The binder covers a surface of a DUF2690 domain-containing protein from an unclassified Pseudofrankia, where strands bearing hydrophobic and polar side chains are flanked by loops, some of them acidic. The starting design is a 92-residue minibinder that meets this surface mainly through its first two helices. All structures and binding effects described here come from computation rather than experiment.

Target sequence: MAIPAAVVSWAAMPAAQAVAPPSPPCGINGGYGNDGDLIYYTHATDSGIGFRVELWYSATCQSVWGKTVRDNPGQNLGDELGCNIHNDTTNAEGSGWPDDPSNGGNCKTPAFWDRGTLSHAMGWGPSGKIVTTSSW

Starting binder sequence: MSKEEERERRRALRIIAKNLLERMKKYAGDPKKRKRLFKFARNIGKRHAEFVSADPDLSEAFERLNNAKDGSPETFKIAMDLFEALIRLLEE

A model of the two together, with the target as the first chain:
Amino acid sequence: MAIPAAVVSWAAMPAAQAVAPPSPPCGINGGYGNDGDLIYYTHATDSGIGFRVELWYSATCQSVWGKTVRDNPGQNLGDELGCNIHNDTTNAEGSGWPDDPSNGGNCKTPAFWDRGTLSHAMGWGPSGKIVTTSSW
Amino acid sequence: MSKEEERERRRALRIIAKNLLERMKKYAGDPKKRKRLFKFARNIGKRHAEFVSADPDLSEAFERLNNAKDGSPETFKIAMDLFEALIRLLEE
């Protein structure tokens, strides 16, 4: 005989499938895929602070995201960096900000579908210098 | 500046302004964050002054921001109102 609590929990999981939650490693709008590749980057300096804006792609999820990454991880830049991913074809976009602890003080955007479309990353430095990658 | 370059800079600045405004609202009660975000707001106005100076009302508003001495609660609210206005202008 199955344990009643385990059976109840297991039965509830199929109902959760009906709510269509994102399936790892991909989300409902794309996802990071755990297989991300760096496609393009642009290095910049803003107010004496070096950083780079990066465009990433997951073949598993067919999605892109952007990052803005400090050259020196020991520098405390506070909340002054930012990042954005833009699908040039559809105009879909999303931004990040470095207050997410999982990013270690760098900025990472949401991941967005990039299926047969062009996208680029944008980011900014401590005084608002705008930095972009090429579109891929 | 070409029309395409101006359009792209307007889009990028709008994105920056929206992100900054969200952070200013989140941290309005944190004196250390206010000081840092206020400095960042002034830096944005200075870097993009040539773009902003094409609008007299926005240029006047940014001049007020640049002349403020610190990120007190009062001057921080001025900065937030300014960036709300900037966002509306850039969406046109």

Each mutant is built on and compared with the template, the best design up to that point. Mutations always refer to the binder, and the partners they touch belong to the target.

The first mutant is N19D/L20V/R23M/K33E. In the starting design, Asn19 hydrogen-bonds to target Ser95, Leu20 grazes Trp97, and Arg23 and Lys33 both form salt bridges with Asp79. The combination is predicted to impair binding severely, and no reliable complex emerges. Removing positive charges and adding negative ones beside an acidic loop is a plausible cause.

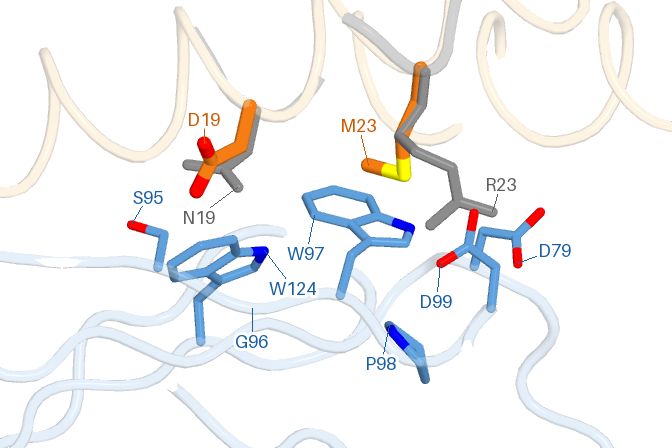
N19D and R23M overlaid on the template's pose near target Asp79, Ser95 and Trp97, with old side chains gray, new ones orange and target residues blue. The close-ups each come from a single predicted structure, whose polar contacts are dashed; the text follows the consensus of the predictions, so the two can differ.

I15M/L20P/R36Y/F40L alters both helices. Ile15 rests on target Asn84, Met122 and Trp124, Leu20 lies at the edge of Trp97, Arg36 pairs with Asp79, and Phe40 contacts Glu80, Trp97, Pro126 and Ser127. This mutant is a far poorer predicted binder, with no dependable placement on the target. Proline probably disrupts helix 1, although the other mutations may contribute.

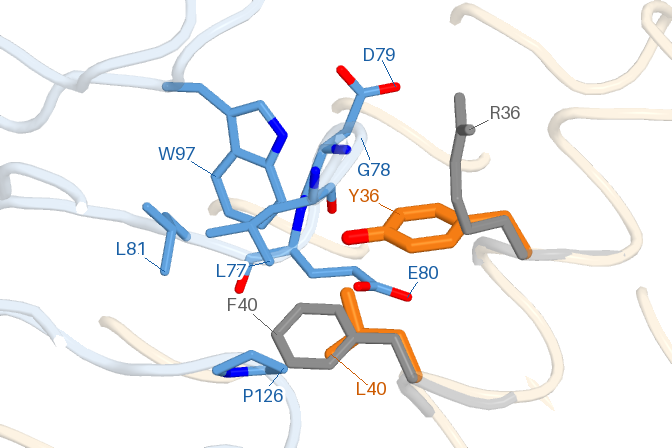
R36Y and F40L superimposed on the template's pose beside target Asp79, Glu80, Trp97 and Pro126.

In L13Y/I44H, both original residues make only marginal contact, Leu13 with target Ile130 and Ile44 with Ser127 and Gly128. The pair is expected to reduce affinity sharply. Tyr13 finds no stable partner, His44 only brushes Gly128, and binder Arg23, Asn43 and Arg47 lose interactions. The larger, more polar rings may disturb how the helices sit together.

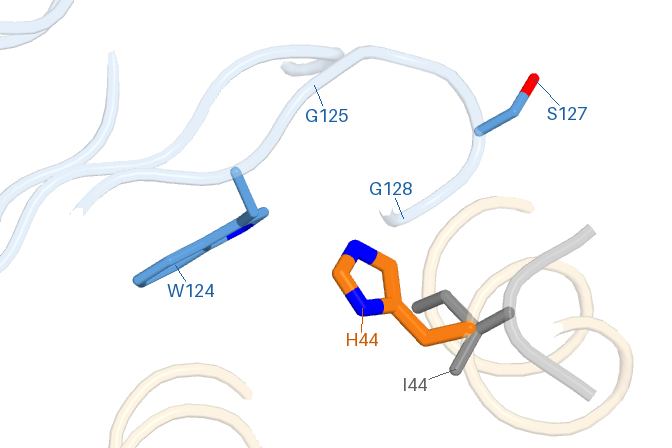
I44H beside target Trp124, Ser127 and Gly128.

R11F/R36E/N43L/I44L replaces Arg11, which lies on target His86 and hydrogen-bonds to His120, and Arg36, the partner of Asp79. Asn43 and, more loosely, Ile44 touch Ser127. The set is computed to be unfavorable. The leucines preserve the old contacts, but Phe11 gives up the hydrogen bond and Glu36 brings a like charge close to Asp79, suggesting repulsion.

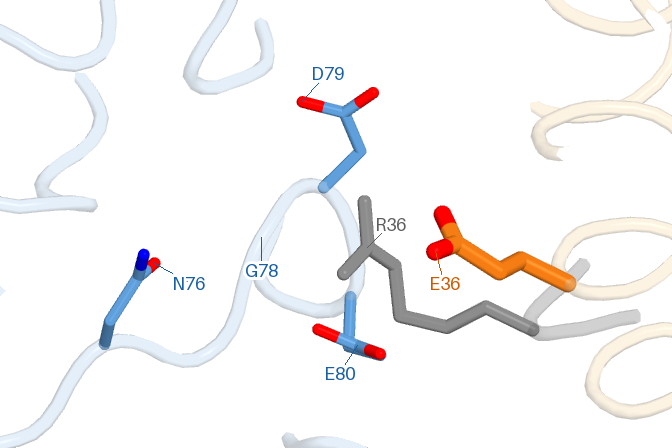
R36E near target Gly78, Asp79 and Glu80.

I16M/R47E changes Ile16, which sits against target Trp124 and Ile130, and Arg47, which forms a salt bridge with Asp46, hydrogen-bonds to Ser127 and lies along Gly128 and Lys129. Predicted binding is essentially unchanged, so the template stays. Met16 keeps the hydrophobic contacts and adds Gly128, while Glu47 retains only Lys129. Either the Arg47 network contributes little or the two mutations offset each other.

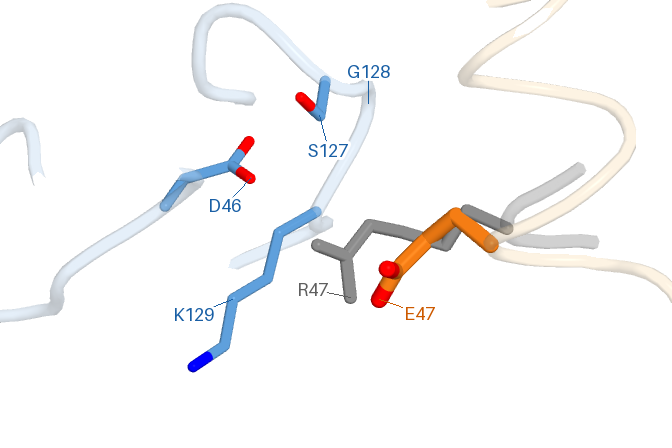
R47E with target Asp46, Ser127, Gly128 and Lys129.

R36Q/K39R removes the salt bridge from Arg36 to target Asp79 and exchanges Lys39, which has no persistent target contact. It is predicted to improve binding and becomes the template. Gln36 only skims Gly78 and Glu80, and Arg39 remains unengaged. Elsewhere, binder Arg23 switches from Asp79 to Glu80 and reaches Pro98, while Asn19 trades Ser95 for the Gly96 backbone. These shifts may help, but the mutated residues' own contacts do not explain the gain.

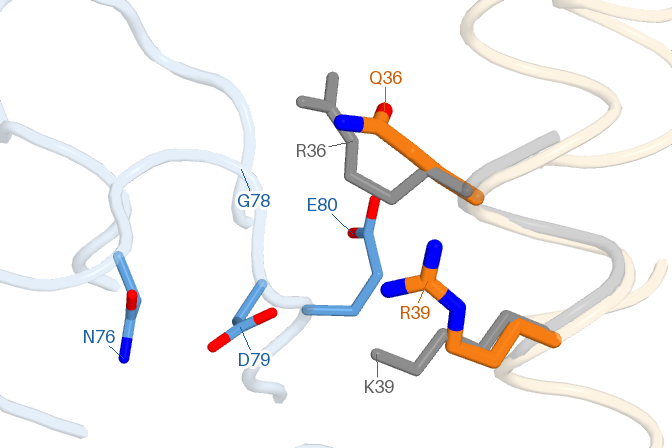
R36Q and K39R, with target Gly78, Asp79 and Glu80.

I15V/I16L/Q36R/I44V varies the aliphatic residues and restores arginine at 36. In the template, Ile15 contacts target Asn84 and Met122, Ile16 contacts Trp124 and Ile130, and Gln36 and Ile44 lightly touch the loops. The mutant comes out ahead in the prediction and is carried forward, with Arg39 retained. Val15 adds Trp124, Leu16 adds Gly128, Arg36 pairs with Glu80, and Val44 stays peripheral. Binder Glu8 now hydrogen-bonds to His120, and Arg11 engages Asn84 and Glu93, though Arg23 lets go of Glu80. Helix 1 may sit better on the strands, but no single mutation can be credited.

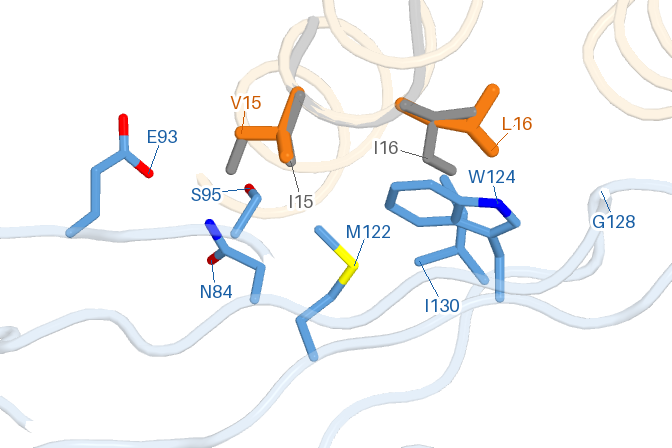
I15V and I16L against target Asn84, Met122, Trp124, Gly128 and Ile130.

E8D/R23E/Y27E/R47E affects Glu8, bonded to target His120; Arg23, lying on Asp79 and Trp97; Tyr27, just reaching Asp79; and Arg47, paired with Asp46. It falls far behind in the prediction. Asp8 and Glu27 have no lasting contacts, Glu23 keeps only Trp97, Glu47 keeps only Lys129, and binder Lys33 loses its salt bridge. Since an earlier mutant tolerates R47E, the added negative charge near Asp79 is a likelier cause.

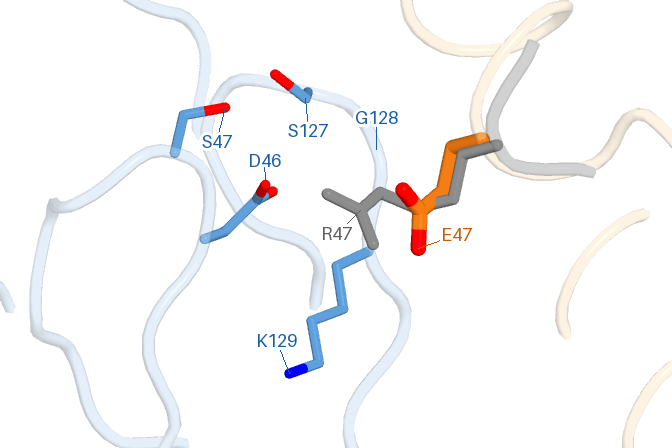
R47E near target Asp46, Ser127 and Lys129.

L16D/N19D/R23Q/R47E replaces Leu16 on target Trp124 and Ile130, Asn19 at Ser95, Arg23 at Asp79 and Trp97, and Arg47 at Asp46. The result is computed to be highly unfavorable, and the model cannot dock the binder with confidence. Aspartate at 16 would press a charge against hydrophobic side chains, probably compounding the loss of positive charge.

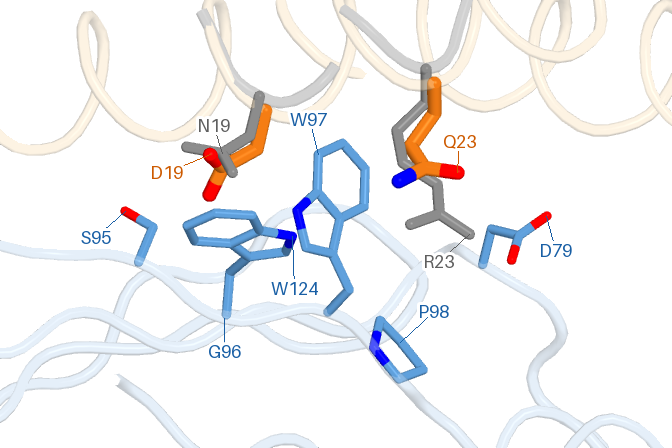
R23Q and N19D laid over the template's pose near target Asp79, Ser95, Trp97 and Trp124.

In E8D/L13F/N19E/V44I, the original residues contact target His120, Ile130, Ser95 with Trp124, and, faintly, Ser127 with Gly128, respectively. These mutations are expected to reduce affinity. Phe13 and Glu19 keep their partners and Ile44 settles on Gly128, but Asp8 loses His120 and binder Arg11 loses Asn84. The shorter aspartate may be unable to anchor this end of helix 1.

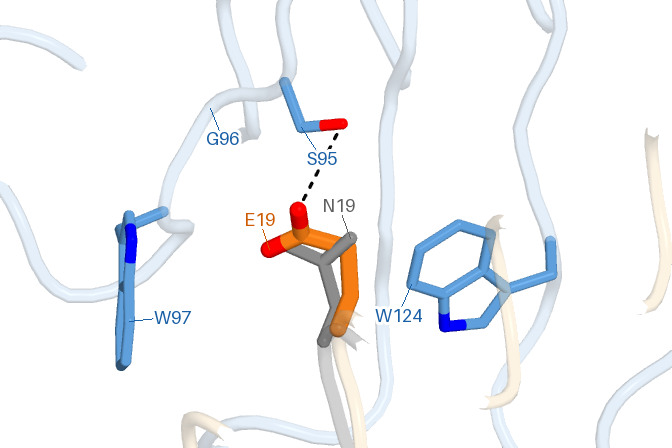
N19E beside target Ser95, Trp97 and Trp124.

L16W/V44N enlarges Leu16, which fits against target Trp124, Gly128 and Ile130, and replaces Val44, on the fringe of Ser127 and Gly128. A large loss of binding is predicted. Asn44 gains a hydrogen bond to the Gly128 backbone, but Trp16 loses Gly128, and binder Arg11, Ala12 and Leu13 each give up contact with the strands. The bulky indole may prop helix 1 away from the surface.

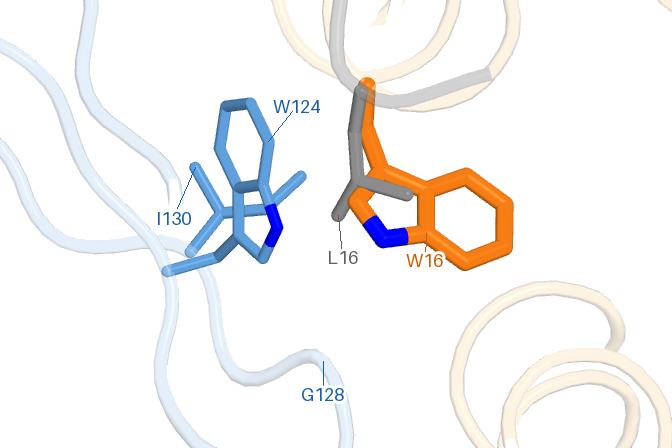
L16W against target Trp124, Gly128 and Ile130.

L16W/R23L combines the same replacement of Leu16 with removal of Arg23 from target Asp79 and Trp97. It is a much poorer predicted binder and yields no trustworthy pose. Crowding at 16 fits both tryptophan mutants, and losing a positive charge by the acidic loop may add to the cost.

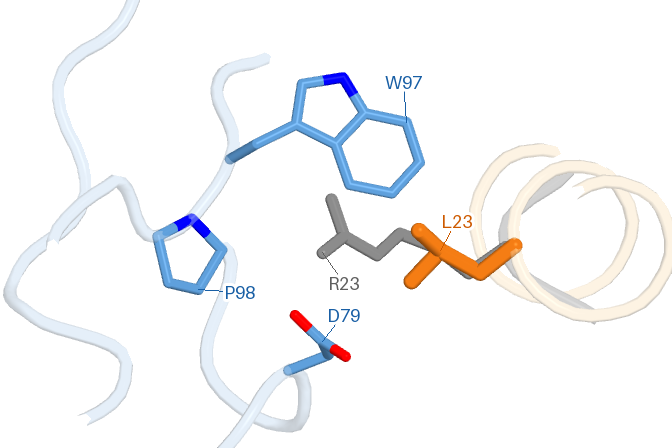
R23L placed on the template's pose near target Asp79, Trp97 and Pro98.

R14N/N19Q/R36A/V44D changes Arg14, in slight contact with target Glu93; Asn19, bonded to Ser95; Arg36, paired with Glu80; and Val44, near Gly128. The mutant is predicted to impair binding greatly, leaving its position on the target uncertain. It strips positive charge from beside acidic residues and puts a carboxylate at an aliphatic position, either of which could be responsible.

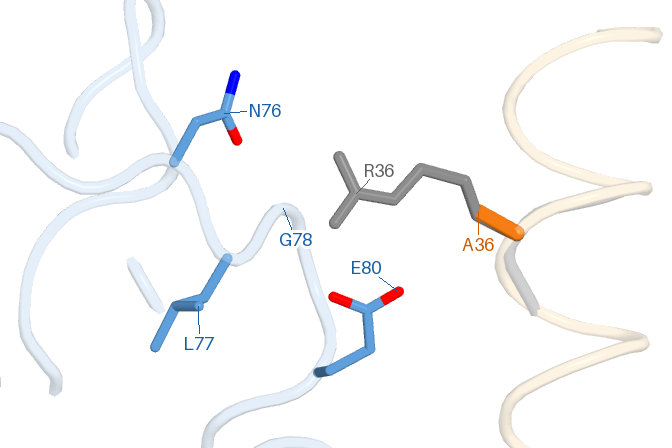
R36A superimposed on the template's pose beside target Asn76, Gly78 and Glu80.

E8Q/L16Q places amides where Glu8 bonds to target His120 and Leu16 meets Trp124, Gly128 and Ile130. It comes out behind in the prediction. Gln8 loses His120, while Gln16 stays on Trp124 and Ile130 and hydrogen-bonds to the Gly128 backbone. Binder Leu13, Asn19 and Asn43 also lose contacts. The new bond apparently cannot repay the loss of hydrophobic character, the His120 interaction, or both.

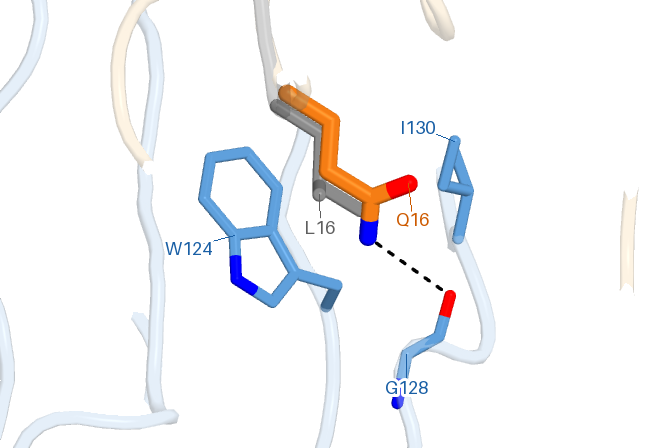
L16Q with target Trp124, Gly128 and Ile130.

L13F/L16F/K33Q/R36M exchanges the leucines that lie on target Ile130 and the basic residues paired with Asp79 and Glu80. Affinity is expected to drop steeply, and no credible complex is obtained. Adjacent aromatic rings may crowd the hydrophobic patch, while neutral residues at 33 and 36 cannot form the salt bridges.

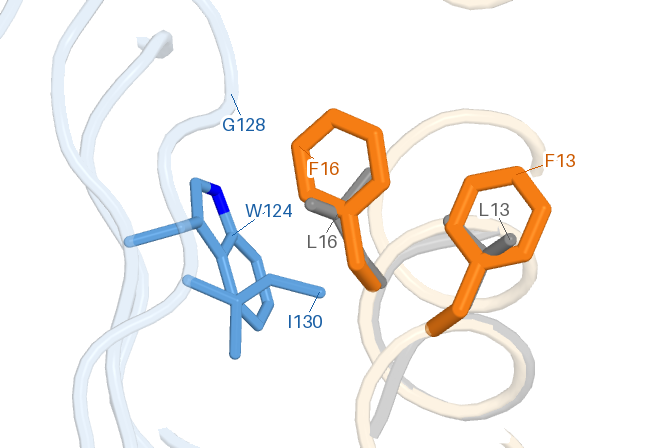
L16F and L13F overlaid on the template's pose at target Trp124, Gly128 and Ile130.

A12V/R36K/N43A/H48Y alters Ala12 on target Met122 and Ile130, Arg36 at Glu80, Asn43 on Ser127, and His48, which bonds to the Gly128 backbone and touches Ile130. The combination is computed to be strongly unfavorable. Val12 and Ala43 keep their partners, Lys36 moves to Asp79, and Tyr48 adds a bond to the Ile130 backbone, although binder Arg11 loses Asn84. The contacts offer little explanation for so large a decline; extra bulk at 12 or 48 is one possibility.

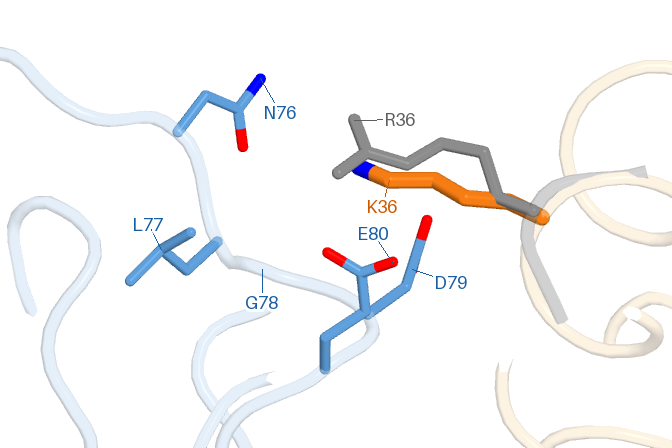
R36K near target Gly78, Asp79 and Glu80.

L16R/K33P replaces Leu16 on target Trp124 and Ile130, together with Lys33, the partner of Asp79. It ends up well behind in the prediction, with no convincing binding mode. Arginine probably suits the hydrophobic patch poorly, and proline both removes a salt bridge and may distort helix 2.

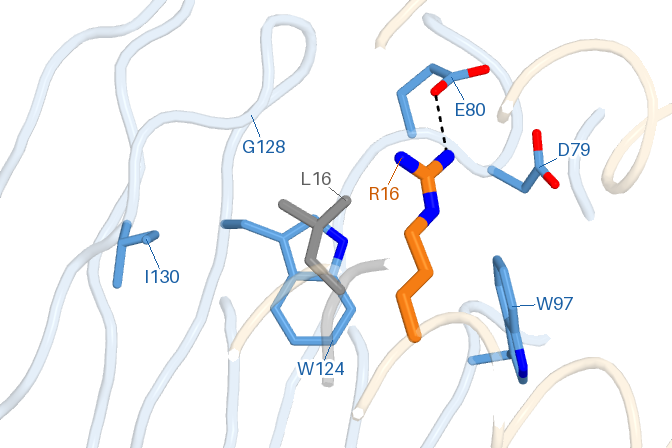
L16R laid over the template's pose, with target Trp97, Trp124, Gly128 and Ile130.

R36N/R47Q neutralizes the arginines that pair with target Glu80 and Asp46. The effect on binding is computed to be about neutral, and the template is kept. Asn36 barely reaches Glu80, whereas Gln47 hydrogen-bonds to Asp46 and the Ser127 backbone and still lies along Gly128 and Lys129. Neither salt bridge appears essential, perhaps because exposed ion pairs gain little over solvation by water.

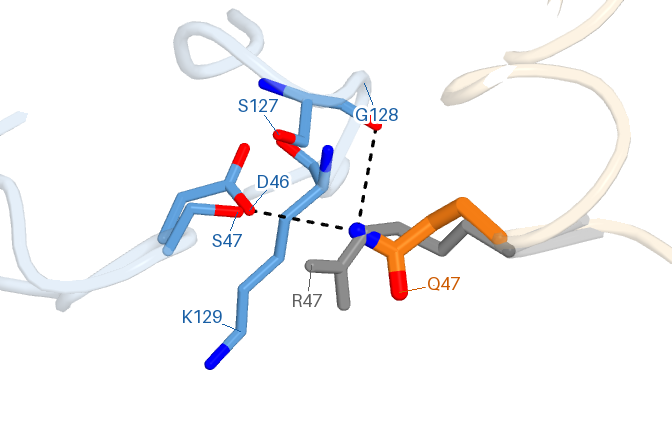
R47Q with target Asp46, Ser127, Gly128 and Lys129.

R7K/F40M/R47E/L89V changes Arg7 and Leu89, neither in regular contact with the target, along with Arg47 at Asp46 and Phe40, which spans Glu80, Trp124 and the turn from Pro126 to Gly128. Predicted affinity is about the same, and the mutations are not adopted. Lys7 and Val89 remain unengaged, Met40 keeps Glu80 and Pro126, Glu47 keeps Lys129, and binder Asn43 gains a hydrogen bond to Ser127. This side of the interface seems to tolerate fewer contacts.

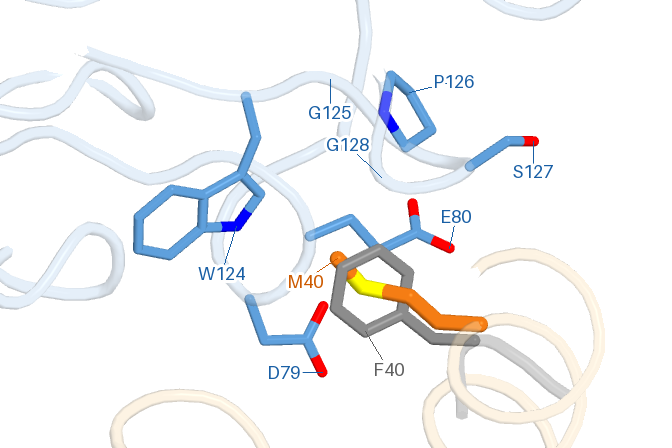
F40M beside target Glu80, Trp124, Pro126 and Ser127.

The best design overall is therefore I15V/I16L/K39R/I44V relative to the start, with Arg36 restored. It is a better predicted binder than the starting design, and its interface is modelled with confidence.

Final binder sequence: MSKEEERERRRALRVLAKNLLERMKKYAGDPKKRKRLFRFARNVGKRHAEFVSADPDLSEAFERLNNAKDGSPETFKIAMDLFEALIRLLEE

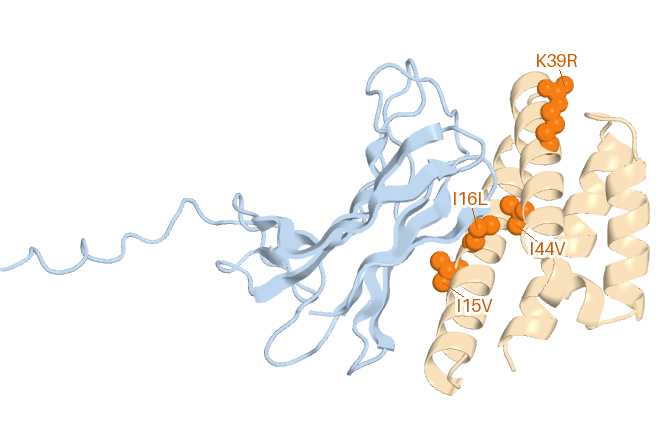
The final complex, with the target pale blue, the binder pale orange and side chains that differ from the start shown as orange spheres.

Every mutant combines mutations, so preferences at individual positions are inferences. The predictions favor compact aliphatic residues over target Met122, Trp124 and Ile130, supplied by binder Ala12, Leu13, Val15 and Leu16. Position 16 also accommodates isoleucine or methionine, whereas every mutant with an aromatic, polar or charged residue there fares worse. Beside this patch, they favor Glu8 at target His120, Arg11 at Asn84 and Glu93, Asn19 near Ser95, and His48 at Gly128, with a small aliphatic residue at 44.

Facing the acidic loop around target Asp79 and Glu80, the predictions favor keeping binder Arg23 and Lys33, with arginine or a neutral amide at 36. Position 40 accepts phenylalanine or methionine against Pro126, and position 47 tolerates arginine, glutamine or glutamate. The features to avoid are negative charge near the acidic loop, bulk or polarity on the hydrophobic patch, and proline within the binding helices.